Client: The target is a ubiquitin-like domain-containing protein from Eubacteriales, possibly just one domain of it: MKKIIITIVKKSRDESEEIRCDIEVPTEVRTDTLTKDIVQTLEGYCKKPMKADGGTGLYLCRREKALEPEKTFAENEVRNGDIILITEN

The starting binder is this nanobody: QVQLQESGGGLVQAGGSLRLSCAASGSNFEKNTLGWYRQAPGKQRELLASINSRGITSYADSVKDRFTISRDNAKNTVYLQINSLKPEDTAVYYCNSGYFGGLGIRVSYWGQGTQVTVSS

Backbone model:
Amino acid sequence: MKKIIITIVKKSRDESEEIRCDIEVPTEVRTDTLTKDIVQTLEGYCKKPMKADGGTGLYLCRREKALEPEKTFAENEVRNGDIILITEN
Amino acid sequence: QVQLQESGGGLVQAGGSLRLSCAASGSNFEKNTLGWYRQAPGKQRELLASINSRGITSYADSVKDRFTISRDNAKNTVYLQINSLKPEDTAVYYCNSGYFGGLGIRVSYWGQGTQVTVSS
């Protein structure tokens, strides 16, 4: 399984708190599936609710665009060292 | 915010011992896998020891028998006892905290490191 290391960032709605960490993720899983597991993993790691009521997306800073949920990270051209923002509807 | 702070490094004579500590905050410590790494100038960072959430340990062959990793979940702290130190053990020692998710996902965080210097 091919994996990369990225920096994942999530800011609270009032921007008073930020989660920023390195995360190793597979590149050949659909982004919509992977997003759910990323959120669940971060909740377990930080012991904080990160609930997104179905509107959670990922934004690739280097390319200045949201990831397409039906594509894999590889198809979305995510690279080692990229910064990915967790976004909410 | 997750934070890791190493301490316990310093200057020690060959043959001596040190106990390194890494205090963690902001994470679900008891479910994490903790590890100690070191990096000497001009070398790659190497894994020395790890301890998972069930207390199972693993050691690099180069430090087996001299180093012991342990954890205290009540204090959110992981330790590395380093004995019979040699000049080649001189390095910055780093704590790493990791958490495994589904689909091969792993979240991790690094401390800032503590210097260990072993004089001959």

Consultant: All structures and outcomes here are computed predictions, untested by experiment.

Client: Numbering sequentially along each chain, the first trial is p.Ser108Thr in the nanobody's CDR3. What happens?

Consultant: It is superior by the score and becomes the baseline. Both residues make a backbone-to-backbone hydrogen bond with target Asp22. Threonine's branched side chain favors extended backbones, so it may steady this strand pairing. Nearby, binder Ile105 trades target Ile23 for Val25, and binder Val107 loses target Leu42.

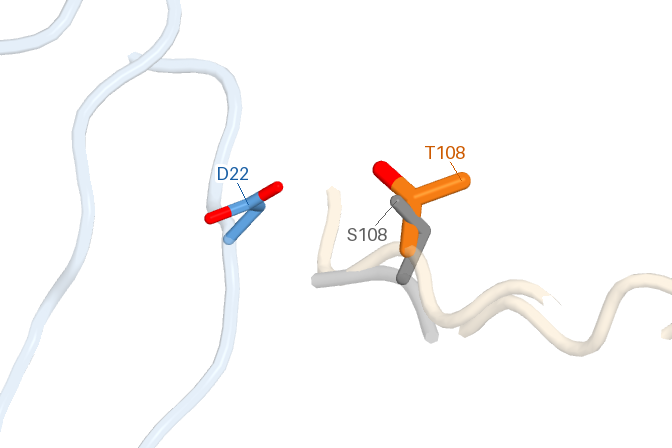
p.Ser108Thr beside target Asp22, with the old side chain gray, the new one orange and target residues blue. Here and below, any dashes link polar atoms that lie close in one sampled model; the text goes by what most predictions agree on, which may be fewer bonds.

Client: What about p.Val107Leu, next door?

Consultant: Predicted affinity is much lower, so valine stays. Valine touches target Cys21, Ile23 and Tyr45; leucine exchanges Cys21 for Thr41. Binder Ser27 and Asn32 lose contact with Tyr45, and binder Asn28 loses its backbone-to-backbone bond there. Despite new packing elsewhere, the longer side chain seems to unsettle CDR1.

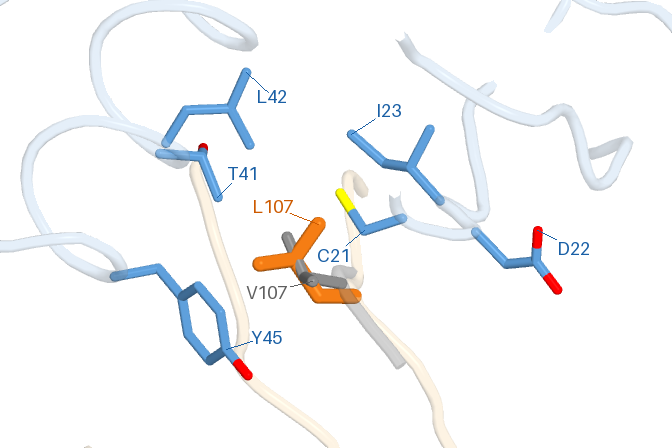
p.Val107Leu with target Cys21, Ile23, Thr41, Leu42 and Tyr45.

Client: How does p.Ser27His in CDR1 fare?

Consultant: It is inferior by the score and is dropped. Histidine rests against target Tyr45 just as serine does, so the contacts leave the decline unexplained.

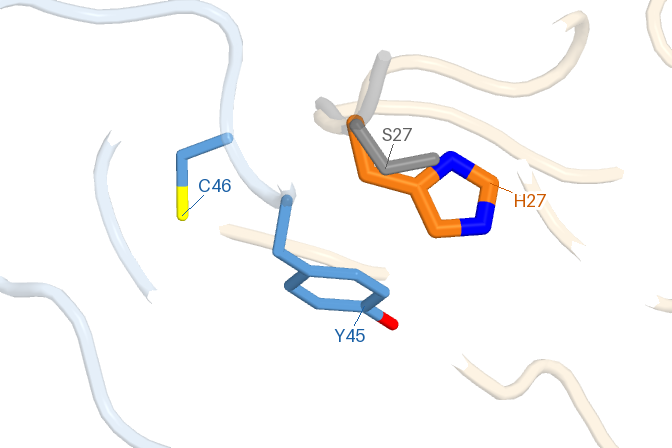
p.Ser27His near target Tyr45 and Cys46.

Client: And p.Tyr99Ser in CDR3?

Consultant: That is expected to reduce affinity sharply, so tyrosine remains. Its ring lies against Thr41, Gly44 and Tyr45 on a target helix. With serine, the binder cannot be placed reliably, which suggests that broad ring contact helps anchor it.

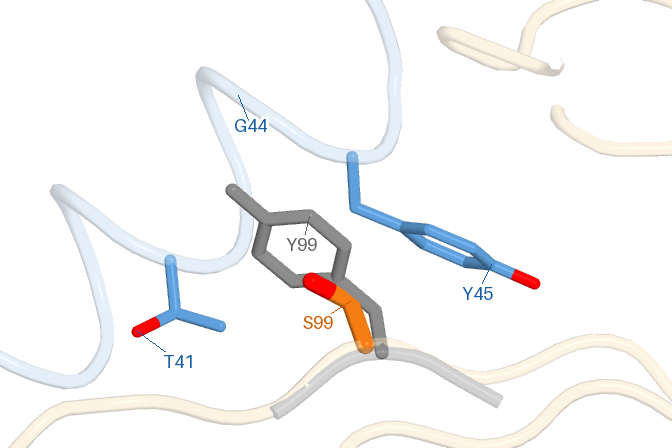
p.Tyr99Ser with target Thr41, Gly44 and Tyr45.

Client: What does p.Asn32Thr do in CDR1?

Consultant: The design is predicted to bind more tightly, and Thr32 joins Thr108 in the baseline. Both asparagine and threonine touch target Tyr45. Threonine's methyl group may suit the aromatic ring better than an amide does, though no new contact confirms this.

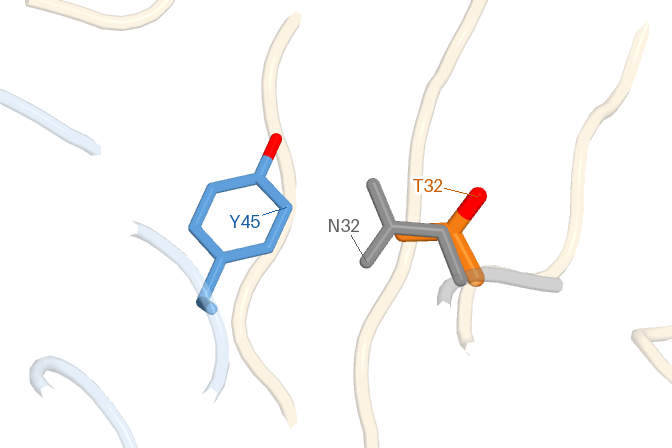
p.Asn32Thr beside target Tyr45.

Client: How about p.Ser27Gly?

Consultant: Predicted affinity is lower, and serine is retained. Glycine only grazes target Tyr45 and Lys47. Binder Gln1 gains a hydrogen bond to the backbone of target Arg20, and binder Asn28 leans on Tyr45, but these apparently cannot offset the missing side chain or a looser loop.

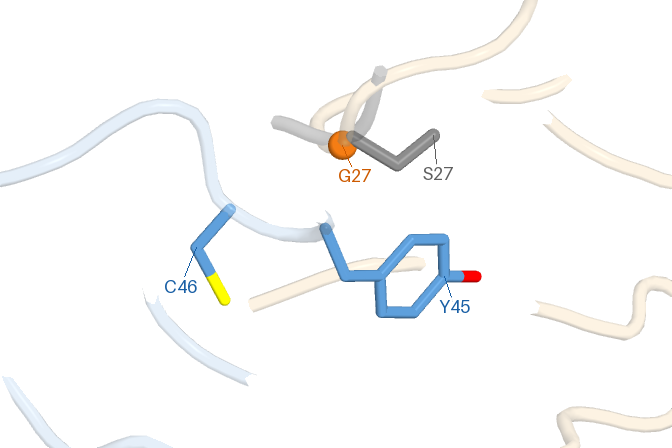
p.Ser27Gly near target Tyr45 and Cys46.

Client: What comes of p.Tyr99Lys?

Consultant: It is far inferior by the score and is discarded. As with serine, no dependable binding arrangement emerges. A long, flexible, charged side chain seems a poor substitute for a flat ring against target Thr41, Gly44 and Tyr45.

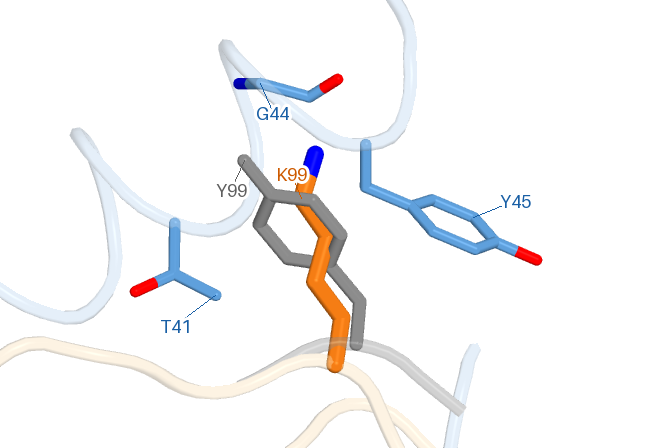
p.Tyr99Lys with target Thr41, Gly44 and Tyr45.

Client: And p.Gly104Ser in CDR3?

Consultant: The binder is predicted to bind much more weakly, so glycine stays. Glycine's backbone hydrogen-bonds to target Lys3, whereas serine touches target Pro26 instead. In CDR1, Ser27 leaves target Tyr45, while Asn28 loses its bond to target Gly44 and rearranges its bonding to Tyr45. The loop may need a backbone shape that glycine adopts most easily.

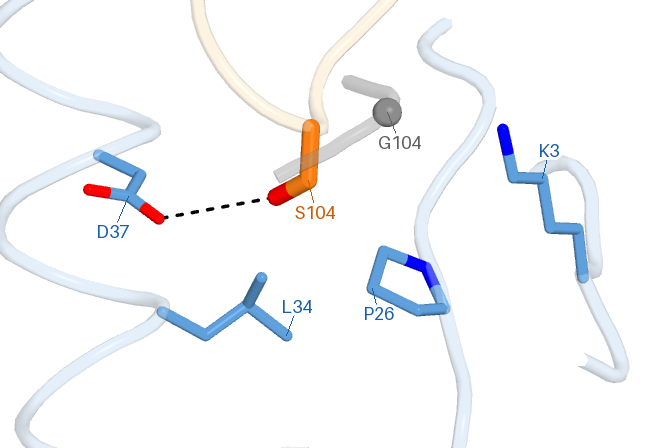
p.Gly104Ser with target Lys3, Pro26, Leu34 and Asp37.

Client: What is the result of p.Asn28Glu in CDR1?

Consultant: Predicted affinity falls steeply, and the baseline stands. Asparagine hydrogen-bonds to the backbone of target Gly44, pairs its own backbone with Tyr45 and touches Lys47. Glutamate leaves the binder's placement uncertain. It is longer and lacks a side-chain hydrogen-bond donor, probably a poor match for carbonyls at the helix end.

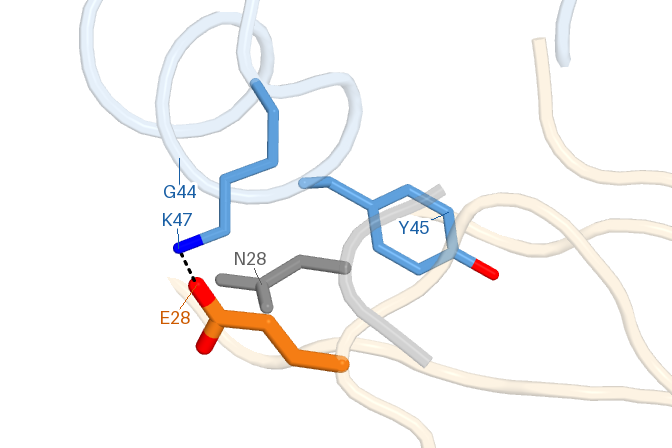
p.Asn28Glu with target Gly44, Tyr45 and Lys47.

Client: What does p.Gly104Arg give?

Consultant: It is expected to reduce affinity and is not kept. Arginine reaches target Pro26 and Val29 and forms a salt bridge with Asp37. Yet, as with serine, the bond to target Lys3 disappears, as do binder Ser27's contact and binder Asn28's backbone pairing with target Tyr45. The salt bridge may soften the cost of losing glycine.

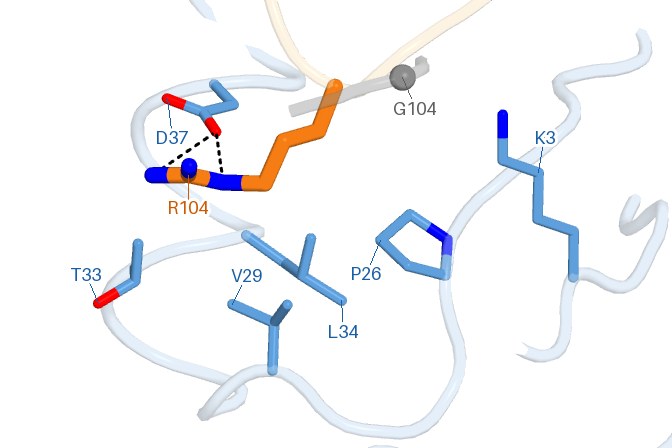
p.Gly104Arg with target Lys3, Pro26, Val29 and Asp37.

Client: And p.Gly102Leu, in the same loop?

Consultant: That design is inferior by the score, so Gly102 remains. Glycine skims target Asp37 and Thr41; leucine merely brushes those and Gln40. It may sacrifice flexibility without finding a hydrophobic site to fill.

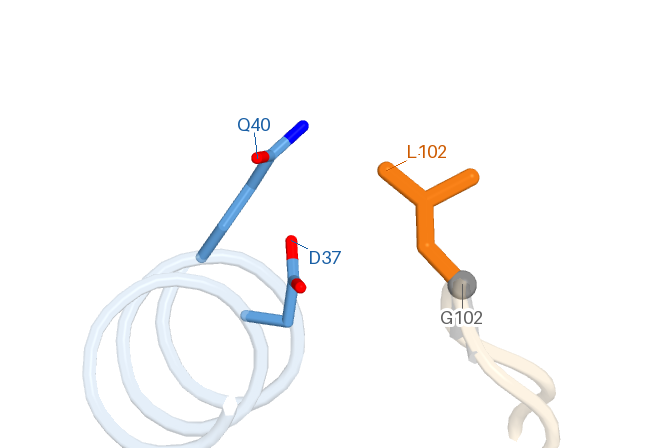
p.Gly102Leu near target Asp37 and Gln40.

Client: What does p.Val107Leu do on the present baseline?

Consultant: Here it is expected to enhance affinity, and it is carried forward. Leucine keeps valine's contacts with target Cys21, Ile23 and Tyr45 and adds Thr41 and Leu42, filling the space between strand and helix. Binder Trp110 gains a hydrogen bond to target Asp22, and CDR1 holds its contacts. The only sequence difference from the earlier attempt is binder Thr32, which may let CDR1 accommodate leucine.

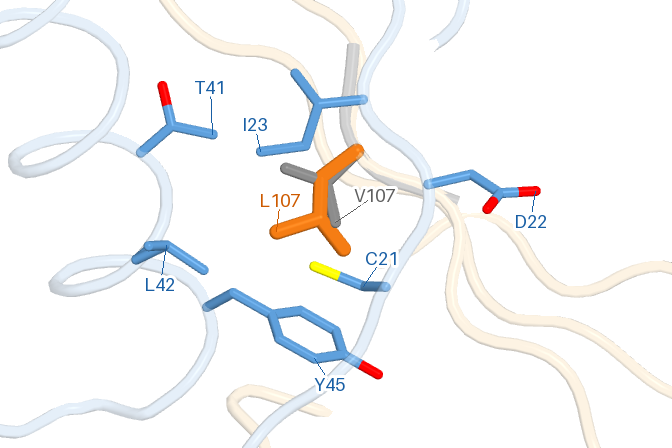
p.Val107Leu with target Cys21, Asp22, Ile23, Thr41, Leu42 and Tyr45.

Client: How does p.Ser27Trp compare?

Consultant: Its predicted affinity is far lower, so it is set aside. Tryptophan still touches target Tyr45, but hydrogen bonds vanish between binder Gln1 and target Glu18 and between binder Trp110 and target Asp22. Its bulk may shift the whole binder.

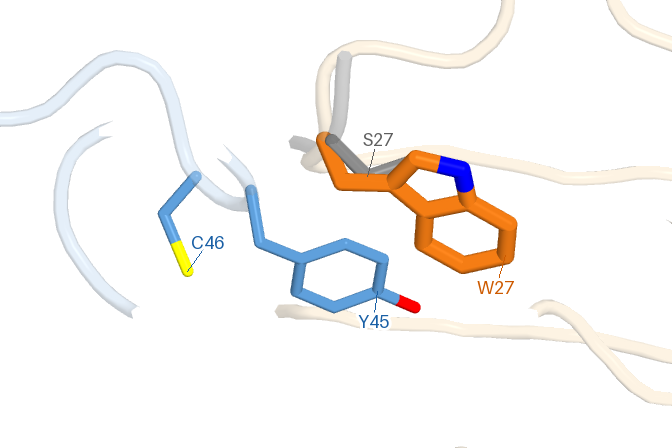
p.Ser27Trp near target Tyr45 and Cys46.

Client: What about p.Arg106Lys in CDR3?

Consultant: Predicted affinity is essentially unchanged, and the baseline keeps arginine. Lysine preserves the backbone pairing with target Glu24 but loses arginine's salt bridge to it. The backbone bond therefore seems the more important.

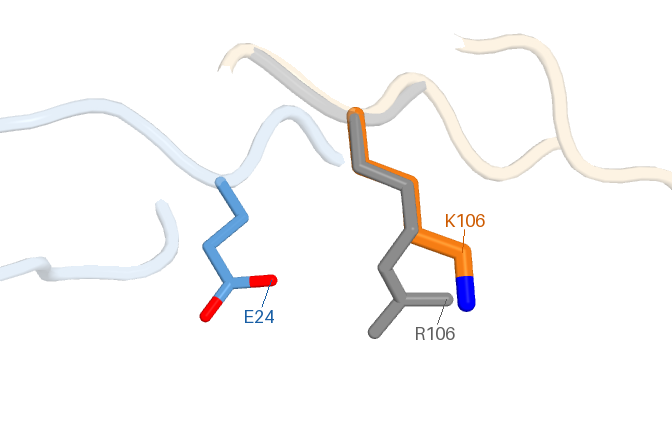
p.Arg106Lys beside target Glu24.

Client: And p.Leu103Val, also in CDR3?

Consultant: The two are about level by the score, so leucine stays. Leucine touches target Leu34 and Asp37, while the shorter valine makes no lasting contact. Binder Ile105 also loses target Leu34 and Ile38. This edge of the interface appears forgiving.

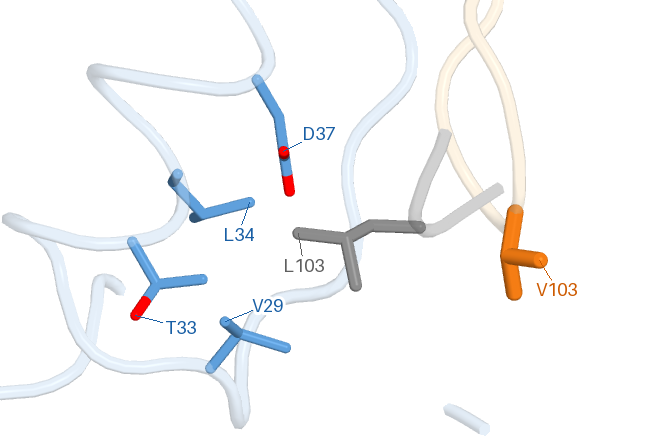
p.Leu103Val near target Val29, Thr33, Leu34 and Asp37.

Client: What happens with p.Ser27Lys?

Consultant: It is predicted to bind far more weakly and is rejected. Where serine touches only target Tyr45, lysine spans Gly44 through Lys47 and hydrogen-bonds to the backbones of Glu43 and Tyr45. However, binder Asn28 loses its backbone pairing and packing with Tyr45, and binder Gln1 its bond to target Glu18. The added contacts seem to displace better ones.

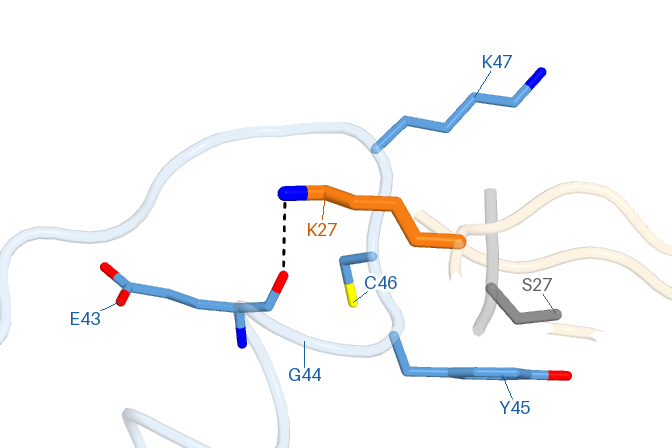
p.Ser27Lys with target Glu43 through Lys47, the old binder overlaid on the new pose.

Client: And p.Ser27Asp?

Consultant: That is expected to reduce affinity greatly, leaving serine in place. Aspartate hardly reaches target Tyr45, and binder Asn28 loses its backbone pairing there. Binder Leu107 also lets go of target Cys21, and binder Trp110 of target Asp22. Taken together, the variants suggest position 27 needs a small, uncharged side chain.

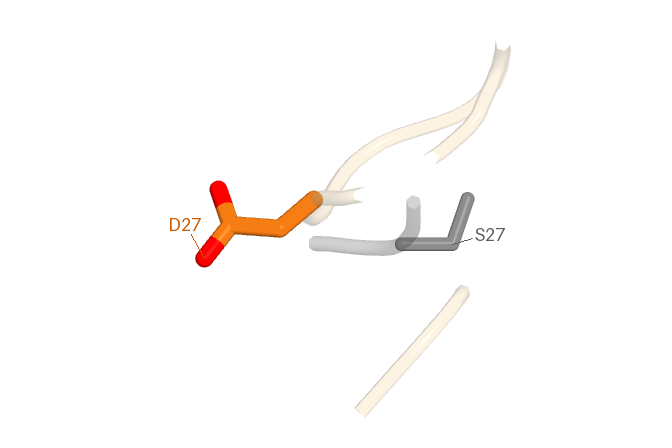
p.Ser27Asp, with the old binder overlaid on the new pose and no target residue near enough to draw.

Client: Which design is best overall?

Consultant: The one combining p.Asn32Thr, p.Val107Leu and p.Ser108Thr. It is far superior to the start by the score, and its interface is predicted with confidence: QVQLQESGGGLVQAGGSLRLSCAASGSNFEKTTLGWYRQAPGKQRELLASINSRGITSYADSVKDRFTISRDNAKNTVYLQINSLKPEDTAVYYCNSGYFGGLGIRLTYWGQGTQVTVSS

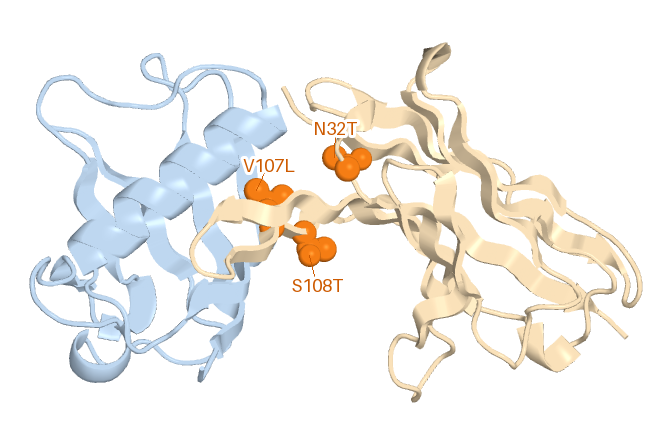
The final complex, with the target pale blue, the binder pale orange and side chains differing from the start as orange spheres.

Client: So what does this target want from a binder?

Consultant: The predictions favor a CDR3 that pairs with the target's strand, through the backbones of binder positions 106 and 108 at target Glu24 and Asp22. Threonine is preferred to serine at 108, while arginine and lysine serve equally at 106. Between them, a hydrophobic residue at 107 fills the groove between strand and helix, with leucine favored over valine only once Thr32 is present. Binder Ile105 also lies along the helix, though no trial varies it.

Around target Tyr45, the predictions favor the binder's aromatic Tyr99, small Ser27, compact Thr32 and hydrogen-bonding Asn28. They also favor glycine at binder positions 102 and 104, while 103 tolerates a shorter side chain.

They disfavor losing the ring at 99, glutamate at 28, and bulk, charge or glycine at 27. Above all, they argue against extra contacts that come at the expense of Asn28's backbone pairing with target Tyr45.